The starting design is an 88-residue minibinder that lays its first helix across a bacterial benzoylsuccinyl-CoA thiolase and runs its second strand alongside a target strand.

Target sequence: MLAIDGWFLIEDGLTYLLGSRCGDCGTIAFPPRPSCGHPRCAGTIPAPVRLSRTGTLWSYTNACYPPPPPFAAAEPYRPVTLAAVELDGLVVLGQVRDLTVADLRVGMTLELTSGPLADGPLIWMWGAPR

Starting binder: GLRFKVPPKNLGRVFVFLQYMIFSGFEVSIKKPSKDELEITAENEKTGKEYFMILEPDKDDPNKDATLEVWANSDDDEYEVKKFVLGQ

Backbone model:
Amino acid sequence: MLAIDGWFLIEDGLTYLLGSRCGDCGTIAFPPRPSCGHPRCAGTIPAPVRLSRTGTLWSYTNACYPPPPPFAAAEPYRPVTLAAVELDGLVVLGQVRDLTVADLRVGMTLELTSGPLADGPLIWMWGAPR
Amino acid sequence: GLRFKVPPKNLGRVFVFLQYMIFSGFEVSIKKPSKDELEITAENEKTGKEYFMILEPDKDDPNKDATLEVWANSDDDEYEVKKFVLGQ
Repeated sequence: MLAIDGWFLIEDGLTYLLGSRCGDCGTIAFPPRPSCGHPRCAGTIPAPVRLSRTGTLWSYTNACYPPPPPFAAAEPYRPVTLAAVELDGLVVLGQVRDLTVADLRVGMTLELTSGPLADGPLIWMWGAPR
Repeated sequence: GLRFKVPPKNLGRVFVFLQYMIFSGFEVSIKKPSKDELEITAENEKTGKEYFMILEPDKDDPNKDATLEVWANSDDDEYEVKKFVLGQ
């Protein structure tokens, strides 16, 4: 079961982010959008696109604290390493798996993967390239 | 809107806040229109809450403060972002 339907999929063991590409300007959006939104675009319905499976680590942090109200967190709270990864003109956030904070360097390549969110449904994550 | 400086040690807290929004039902989109700017949109259809933010790291030195500007439905919502990001 996927934590967020329509934003990503897993096919043949590989995880893909699902976005949209404007037919007028070529801008890629994630999550996918029903329209481009740029005032200069003719309103062409954006086409589905799979985003790059790798990206460049832009920033990362260790989330050692629970969210403030009203935001929810898994119980019991477990610290996670969070990566902001640049790809296709976007930045995509995700938990890091199978790497520690000490392994991370801004500018390194990360590869899209997936794992269970807390102990529940699958969500996309970032890991070491294969 | 609310505009404030973000020390380098707190920069990651911006992304942590956004991740919490995703898990709370927000559609969060982060665009990078230039090397020096992130544009962030967060919208929750069920609650009607909306955020627009501009994060600008220091152009010359990543070890200097960034700037975050926040626009939300209310001043209280904007202030809660600042409070979380600055750890207050």

Along the binder's helix, Phe15 rests on a largely nonpolar patch around target Leu93, Tyr20 lies against a proline-rich target loop, and Phe23 meets target Leu117 and Ile123. The structures are computed rather than measured, and each mutation's effect is likewise inferred from how a model rates the predicted interface. Each trial alters the baseline, meaning the best design so far.

## Trial 1: F15K and K31T

What happens with F15K in the binder's first helix and K31T in its second strand?

Predicted binding is greatly reduced, and both are discarded. Lys15 hydrogen-bonds to target Ser59 but gives up the phenylalanine's packing against target Trp58 and Ala84. Position 31 only grazes the target either way, so burying a charge at 15 is the likelier cause.

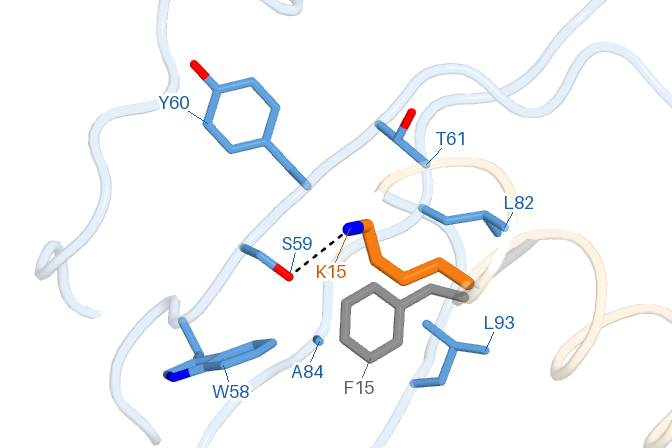
F15K near target Trp58, Ser59 and Leu93, with the old side chain gray, the new one orange and the target's residues blue. Each close-up shows one of several predicted models, with close polar atoms joined by dashes; only those that persist from model to model count as bonds in the text.

## Trial 2: F15V and I30A

How does the binder fare with F15V and, in its second strand, I30A?

The modelled interaction gets much weaker, so the baseline stays. The original Ile30 packs against target Val91 and Leu93. Shrinking both side chains may leave the interface underfilled, but the variant cannot be placed reliably enough to tell.

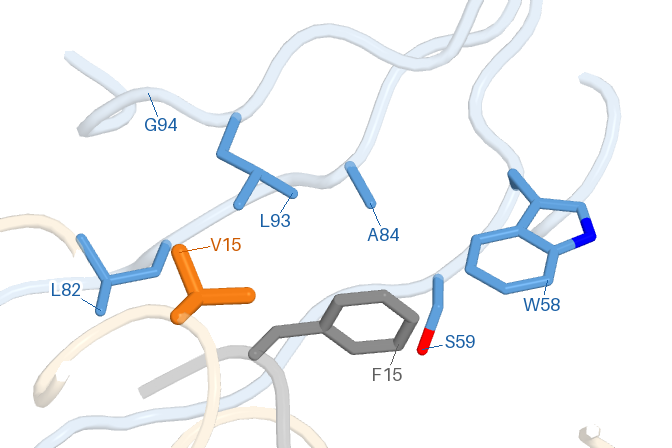
F15V near target Trp58, Ala84 and Leu93.

## Trial 3: V16F

What does V16F do in the first helix?

It is computed to be unfavorable and is dropped. Phe16 keeps the valine's contacts with target Ala63 and Tyr65 and also reaches target Leu82. These contacts do not explain the decline, though the ring may be too bulky here.

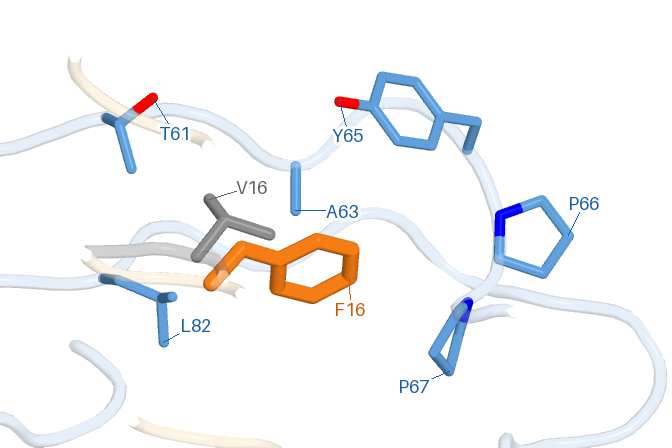
V16F beside target Ala63, Tyr65 and Leu82.

## Trial 4: G12Q and Y20S

What follows from putting G12Q and Y20S in that helix?

The pair is predicted to destabilize the complex severely and is not kept. Gln12 hydrogen-bonds to target Thr61, which glycine hardly reached. Ser20, however, loses the tyrosine's packing against target Pro66 and Pro68 and its hydrogen bond to the target's Tyr65 backbone. Aromatic rings stack well on prolines, so the missing ring plausibly dominates.

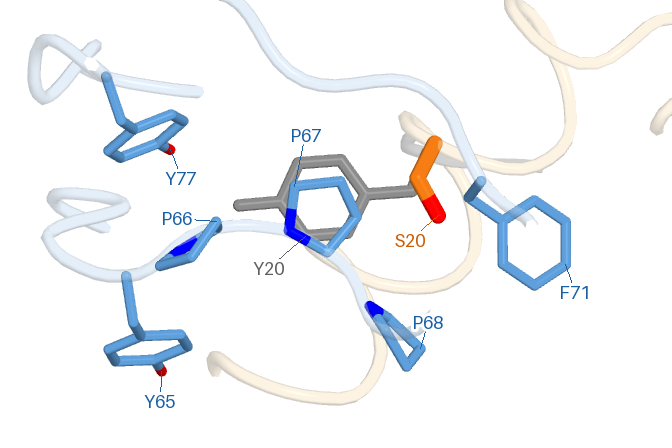
Y20S beside target Tyr65, Pro66, Pro67, Pro68 and Phe71.

## Trial 5: M21E and I30F

How do M21E in the helix and I30F in the strand combine?

Predicted binding falls sharply, and the baseline stands. No dependable arrangement emerges for this variant. Binder Met21 had rested against target Phe71, a poor partner for a charge, and a ring at 30 may crowd target Val91 and Leu93. Either mutation could be responsible.

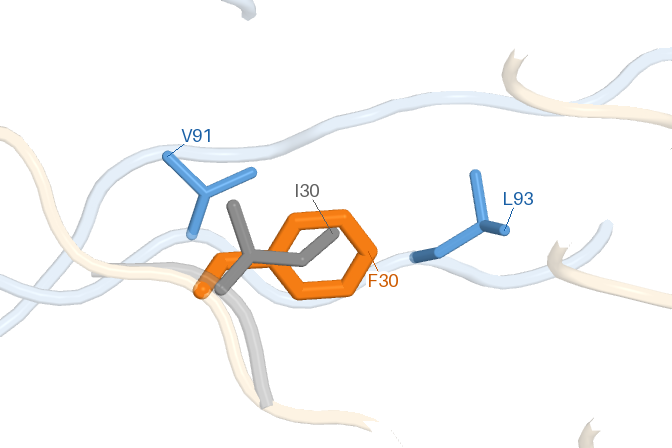
I30F with target Val91 and Leu93.

## Trial 6: Y20L and L38A

What if Y20L is paired with L38A in the third strand?

The computed effect is strongly unfavorable, so neither is retained. Leu20 only brushes the target prolines that tyrosine covered, and binder Val16 and Phe84 also lose contacts with that loop. Ala38 still meets target Trp58, which suggests that position 20 matters more.

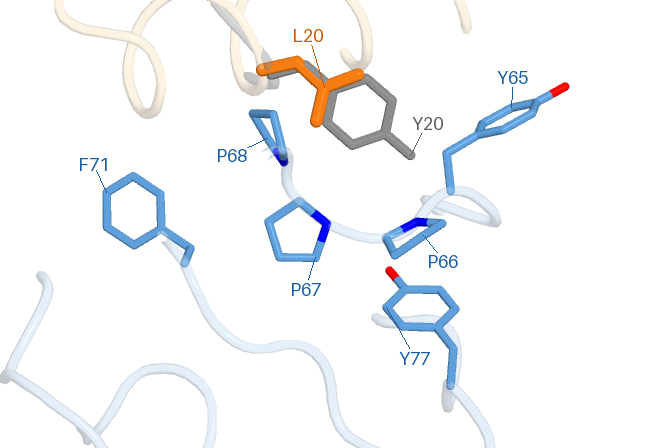
Y20L near target Pro66, Pro67, Pro68 and Phe71.

## Trial 7: L18M and V28Y

What comes of L18M in the helix with V28Y in the second strand?

The modelled interaction becomes far weaker, and the pair is set aside. In the baseline, binder Leu18 contacts target Leu93, while binder Val28 skims target Trp7, Phe30 and Pro31. Tyrosine may not fit there, but the variant's placement is too uncertain to assign a cause.

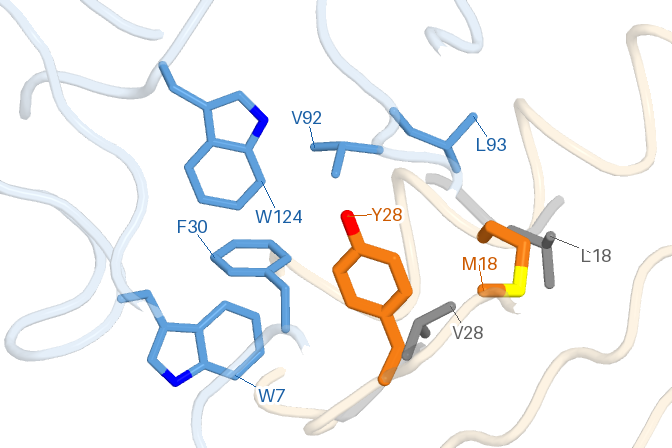
V28Y and L18M among target Trp7, Phe30 and Leu93.

## Trial 8: P57R

How does P57R, in a binder loop, affect the complex?

Predicted binding is improved, and this becomes the baseline. Like proline, Arg57 packs against target Trp58, but it also hydrogen-bonds to that residue's backbone. The backbone of binder Lys35 gains a hydrogen bond to the same tryptophan. A long side chain with donor groups may help secure this edge.

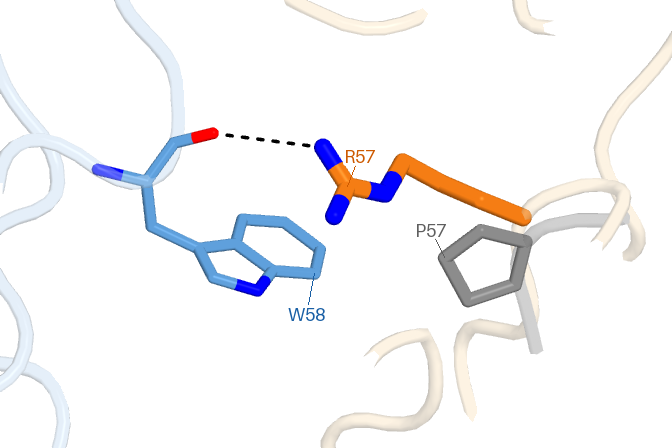
P57R beside target Trp58.

## Trial 9: F15L

What does F15L do on its own?

Predicted binding is essentially unchanged, so Phe15 stays. Leucine loses target Trp58, keeps target Ser59, Ala84 and Leu93, and adds target Tyr60 and Thr61. The patch apparently accepts a sizeable nonpolar side chain without needing a ring.

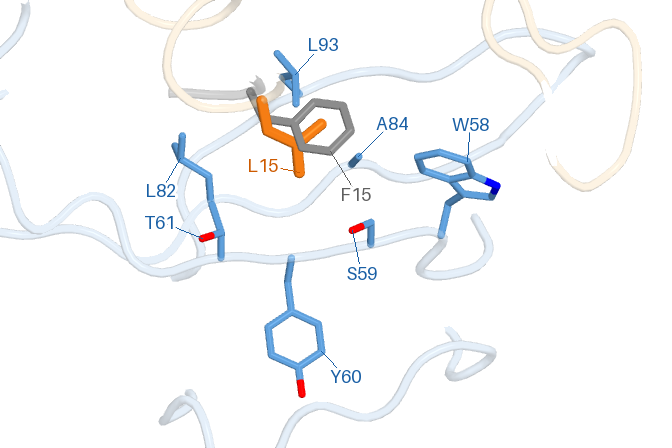
F15L among target Trp58, Ser59, Tyr60, Thr61, Ala84 and Leu93.

## Trial 10: K32T

What is the effect of K32T, in the loop after the second strand?

It is computed to be about neutral and is not adopted. Thr32 gives up the lysine's salt bridge to target Glu86 and its packing against target Trp58 and Val91, while its hydroxyl bonds to the target's Gly89 backbone. The salt bridge seems replaceable.

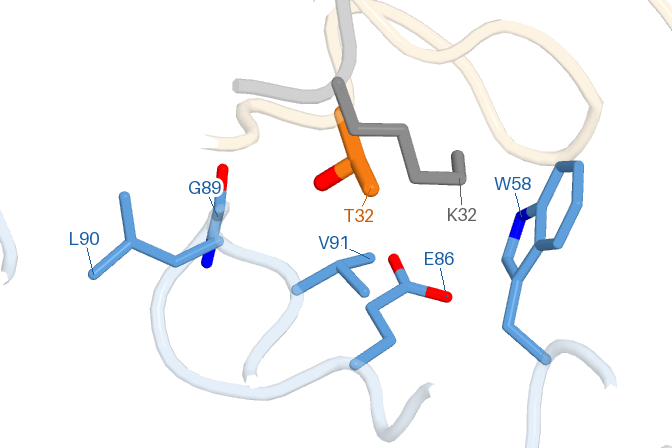
K32T near target Trp58, Glu86, Gly89 and Val91.

## Trial 11: I30L

How does the second strand respond to I30L?

The modelled interaction gets weaker, and isoleucine remains. Leu30 keeps the backbone hydrogen bond and packing with target Val91 but no longer reaches target Leu93. Binder Lys32 also loses its salt bridge. Since leucine and isoleucine are the same size, shape probably matters: isoleucine branches next to the backbone, which suits a strand.

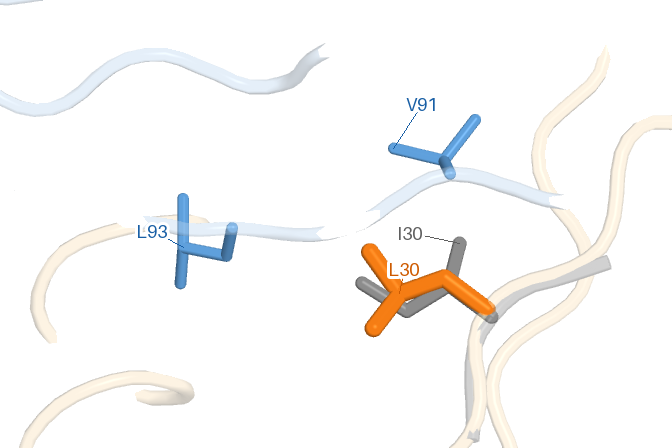
I30L with target Val91 and Leu93.

## Trial 12: I30T

What about I30T at the same position?

Predicted binding is heavily reduced, so it is rejected. Thr30 hydrogen-bonds to the target's Val91 backbone, but the pairing between backbones and the packing against target Val91 and Leu93 disappear. Binder Leu18 also leaves target Leu93. Threonine branches like isoleucine, so nonpolar bulk appears necessary as well.

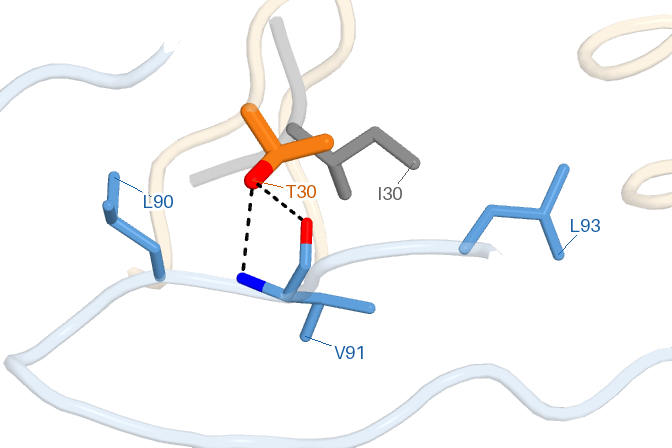
I30T beside target Leu90, Val91 and Leu93.

## Trial 13: F15Y and R57I

What results from F15Y in the helix and R57I in the loop?

The modelled interaction holds roughly steady, and the baseline is kept. Tyr15 hydrogen-bonds to target Ser59 and stays against target Leu93, though it leaves target Trp58 and Ala84. Ile57 touches target Trp58 without the arginine's hydrogen bond, and binder Tyr20 loses its bond to target Tyr65. Gains and losses may cancel, or each may be small.

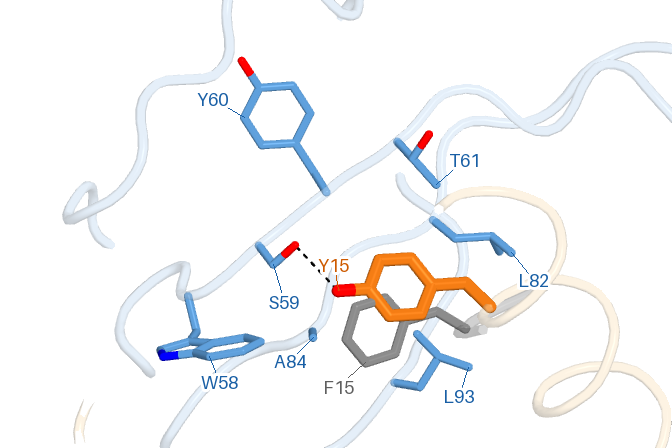
F15Y among target Ser59, Tyr60, Thr61, Leu82 and Leu93.

## Trial 14: F23K and L38A

How does F23K, late in the first helix, fare alongside L38A?

Together they are predicted to destabilize the complex greatly, and both are dropped. Lys23 finds no lasting contact where phenylalanine met target Leu117 and Ile123, nonpolar residues that offer little to a charge. Ala38 still touches target Trp58, but L38A is not tested alone and may share the blame.

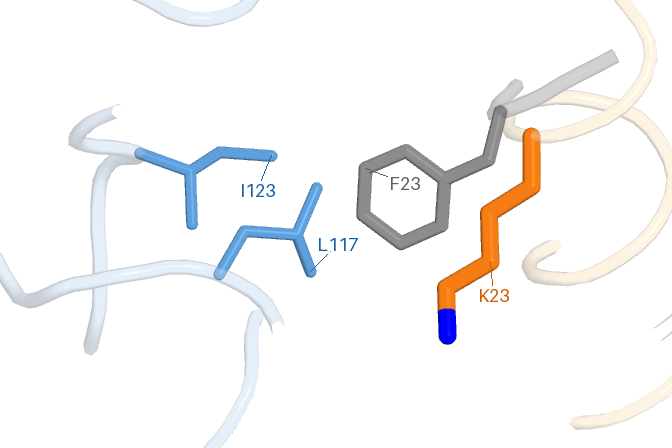
F23K near target Leu117 and Ile123.

## Trial 15: E27R and I30Y

What do E27R and I30Y do together in the second strand?

They are computed to be highly unfavorable, leaving the baseline in place. Arg27 keeps the contact with target Trp7 and adds hydrogen bonds to the backbone of target Pro31 and Pro32. Tyr30 loses both target Leu93 and the backbone pairing with target Val91. Disrupting that pairing probably outweighs anything arginine adds.

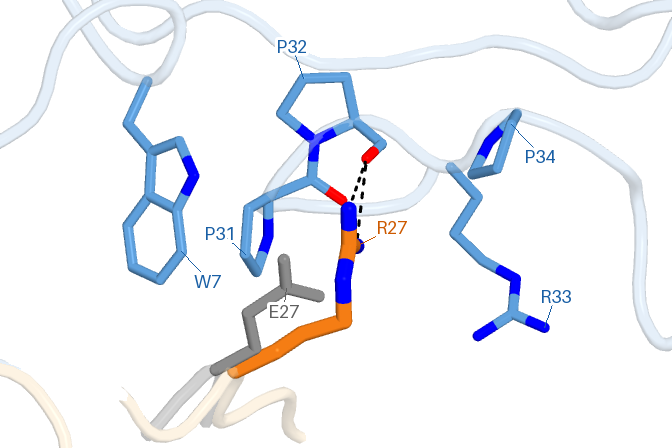
E27R near target Trp7, Pro31 and Pro32.

## Trial 16: R13H

What happens with R13H, early in the first helix?

Predicted binding stays about the same, and Arg13 is retained. Histidine loses the arginine's packing against target Tyr65, and binder Val16 loses touch with that tyrosine too. These contacts seem to contribute little.

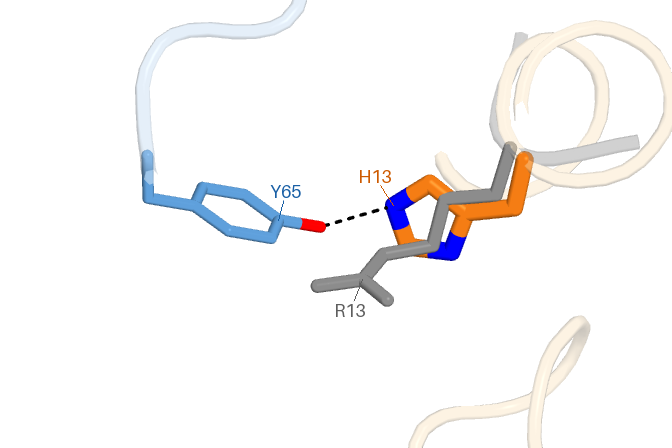
R13H beside target Tyr65.

## Trial 17: Q19Y and F23L

How do Q19Y and F23L, one helical turn apart, affect the complex?

The modelled interaction gets stronger, and both join the baseline. Gln19 touched only target Leu82, whereas Tyr19 also packs against target Leu93 and Gln95 and hydrogen-bonds to the latter. Leu23 keeps target Leu117 but loses target Ile123, and binder Val16 now reaches target Leu82. Tyrosine plausibly suits a nonpolar patch with a polar rim, though neither mutation is isolated.

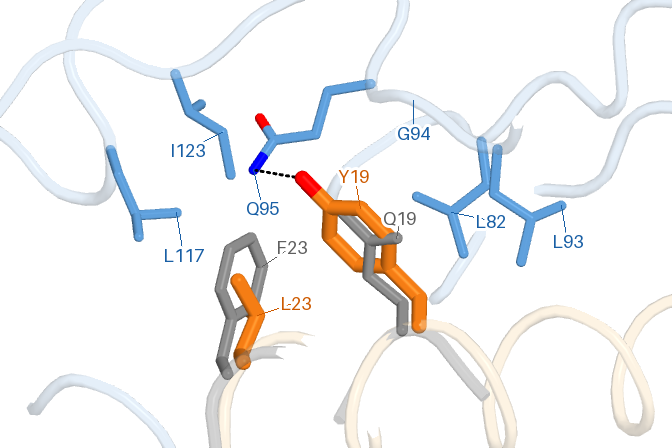
Q19Y and F23L among target Leu82, Leu93, Gln95, Leu117 and Ile123.

## What the predictions favor

The best design carries P57R, Q19Y and F23L. Its predicted binding is greatly improved over the start, and its interface is modelled with confidence.

Final binder: GLRFKVPPKNLGRVFVFLYYMILSGFEVSIKKPSKDELEITAENEKTGKEYFMILERDKDDPNKDATLEVWANSDDDEYEVKKFVLGQ

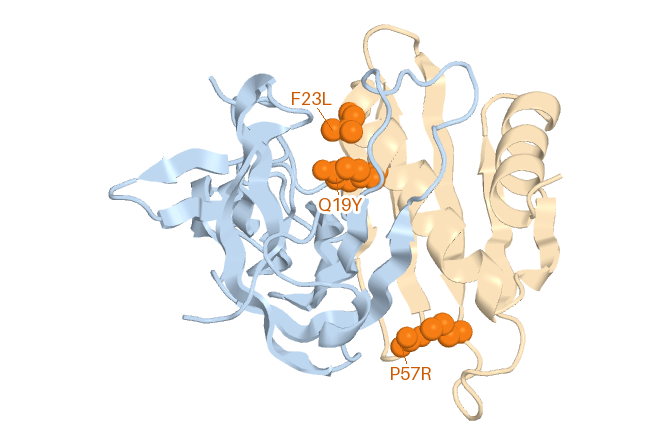
The final complex, with the target pale blue, the binder pale orange and the side chains changed by Q19Y, F23L and P57R as orange spheres.

The predictions favor a nonpolar core over target Leu82, Val91 and Leu93, supplied by a helix and a paired strand. Binder position 30 prefers isoleucine, with even leucine falling short. Position 15 accepts phenylalanine, leucine and apparently tyrosine. Position 20 seems to need a ring against the target's proline-rich loop more than a hydrogen bond, which the best design lacks there.

Around that core, the models favor binder Tyr19 together with Leu23, and Arg57 beside target Trp58. Binder positions 13 and 32 tolerate the replacements tried. The changes to avoid are phenylalanine at 16, replacement of Ile30 and, on the less certain evidence of paired mutations, charges at 15, 21 or 23, loss of the ring at 20, alanine at 38, and L18M with V28Y. New hydrogen bonds do not appear to rescue predicted binding once central packing is lost.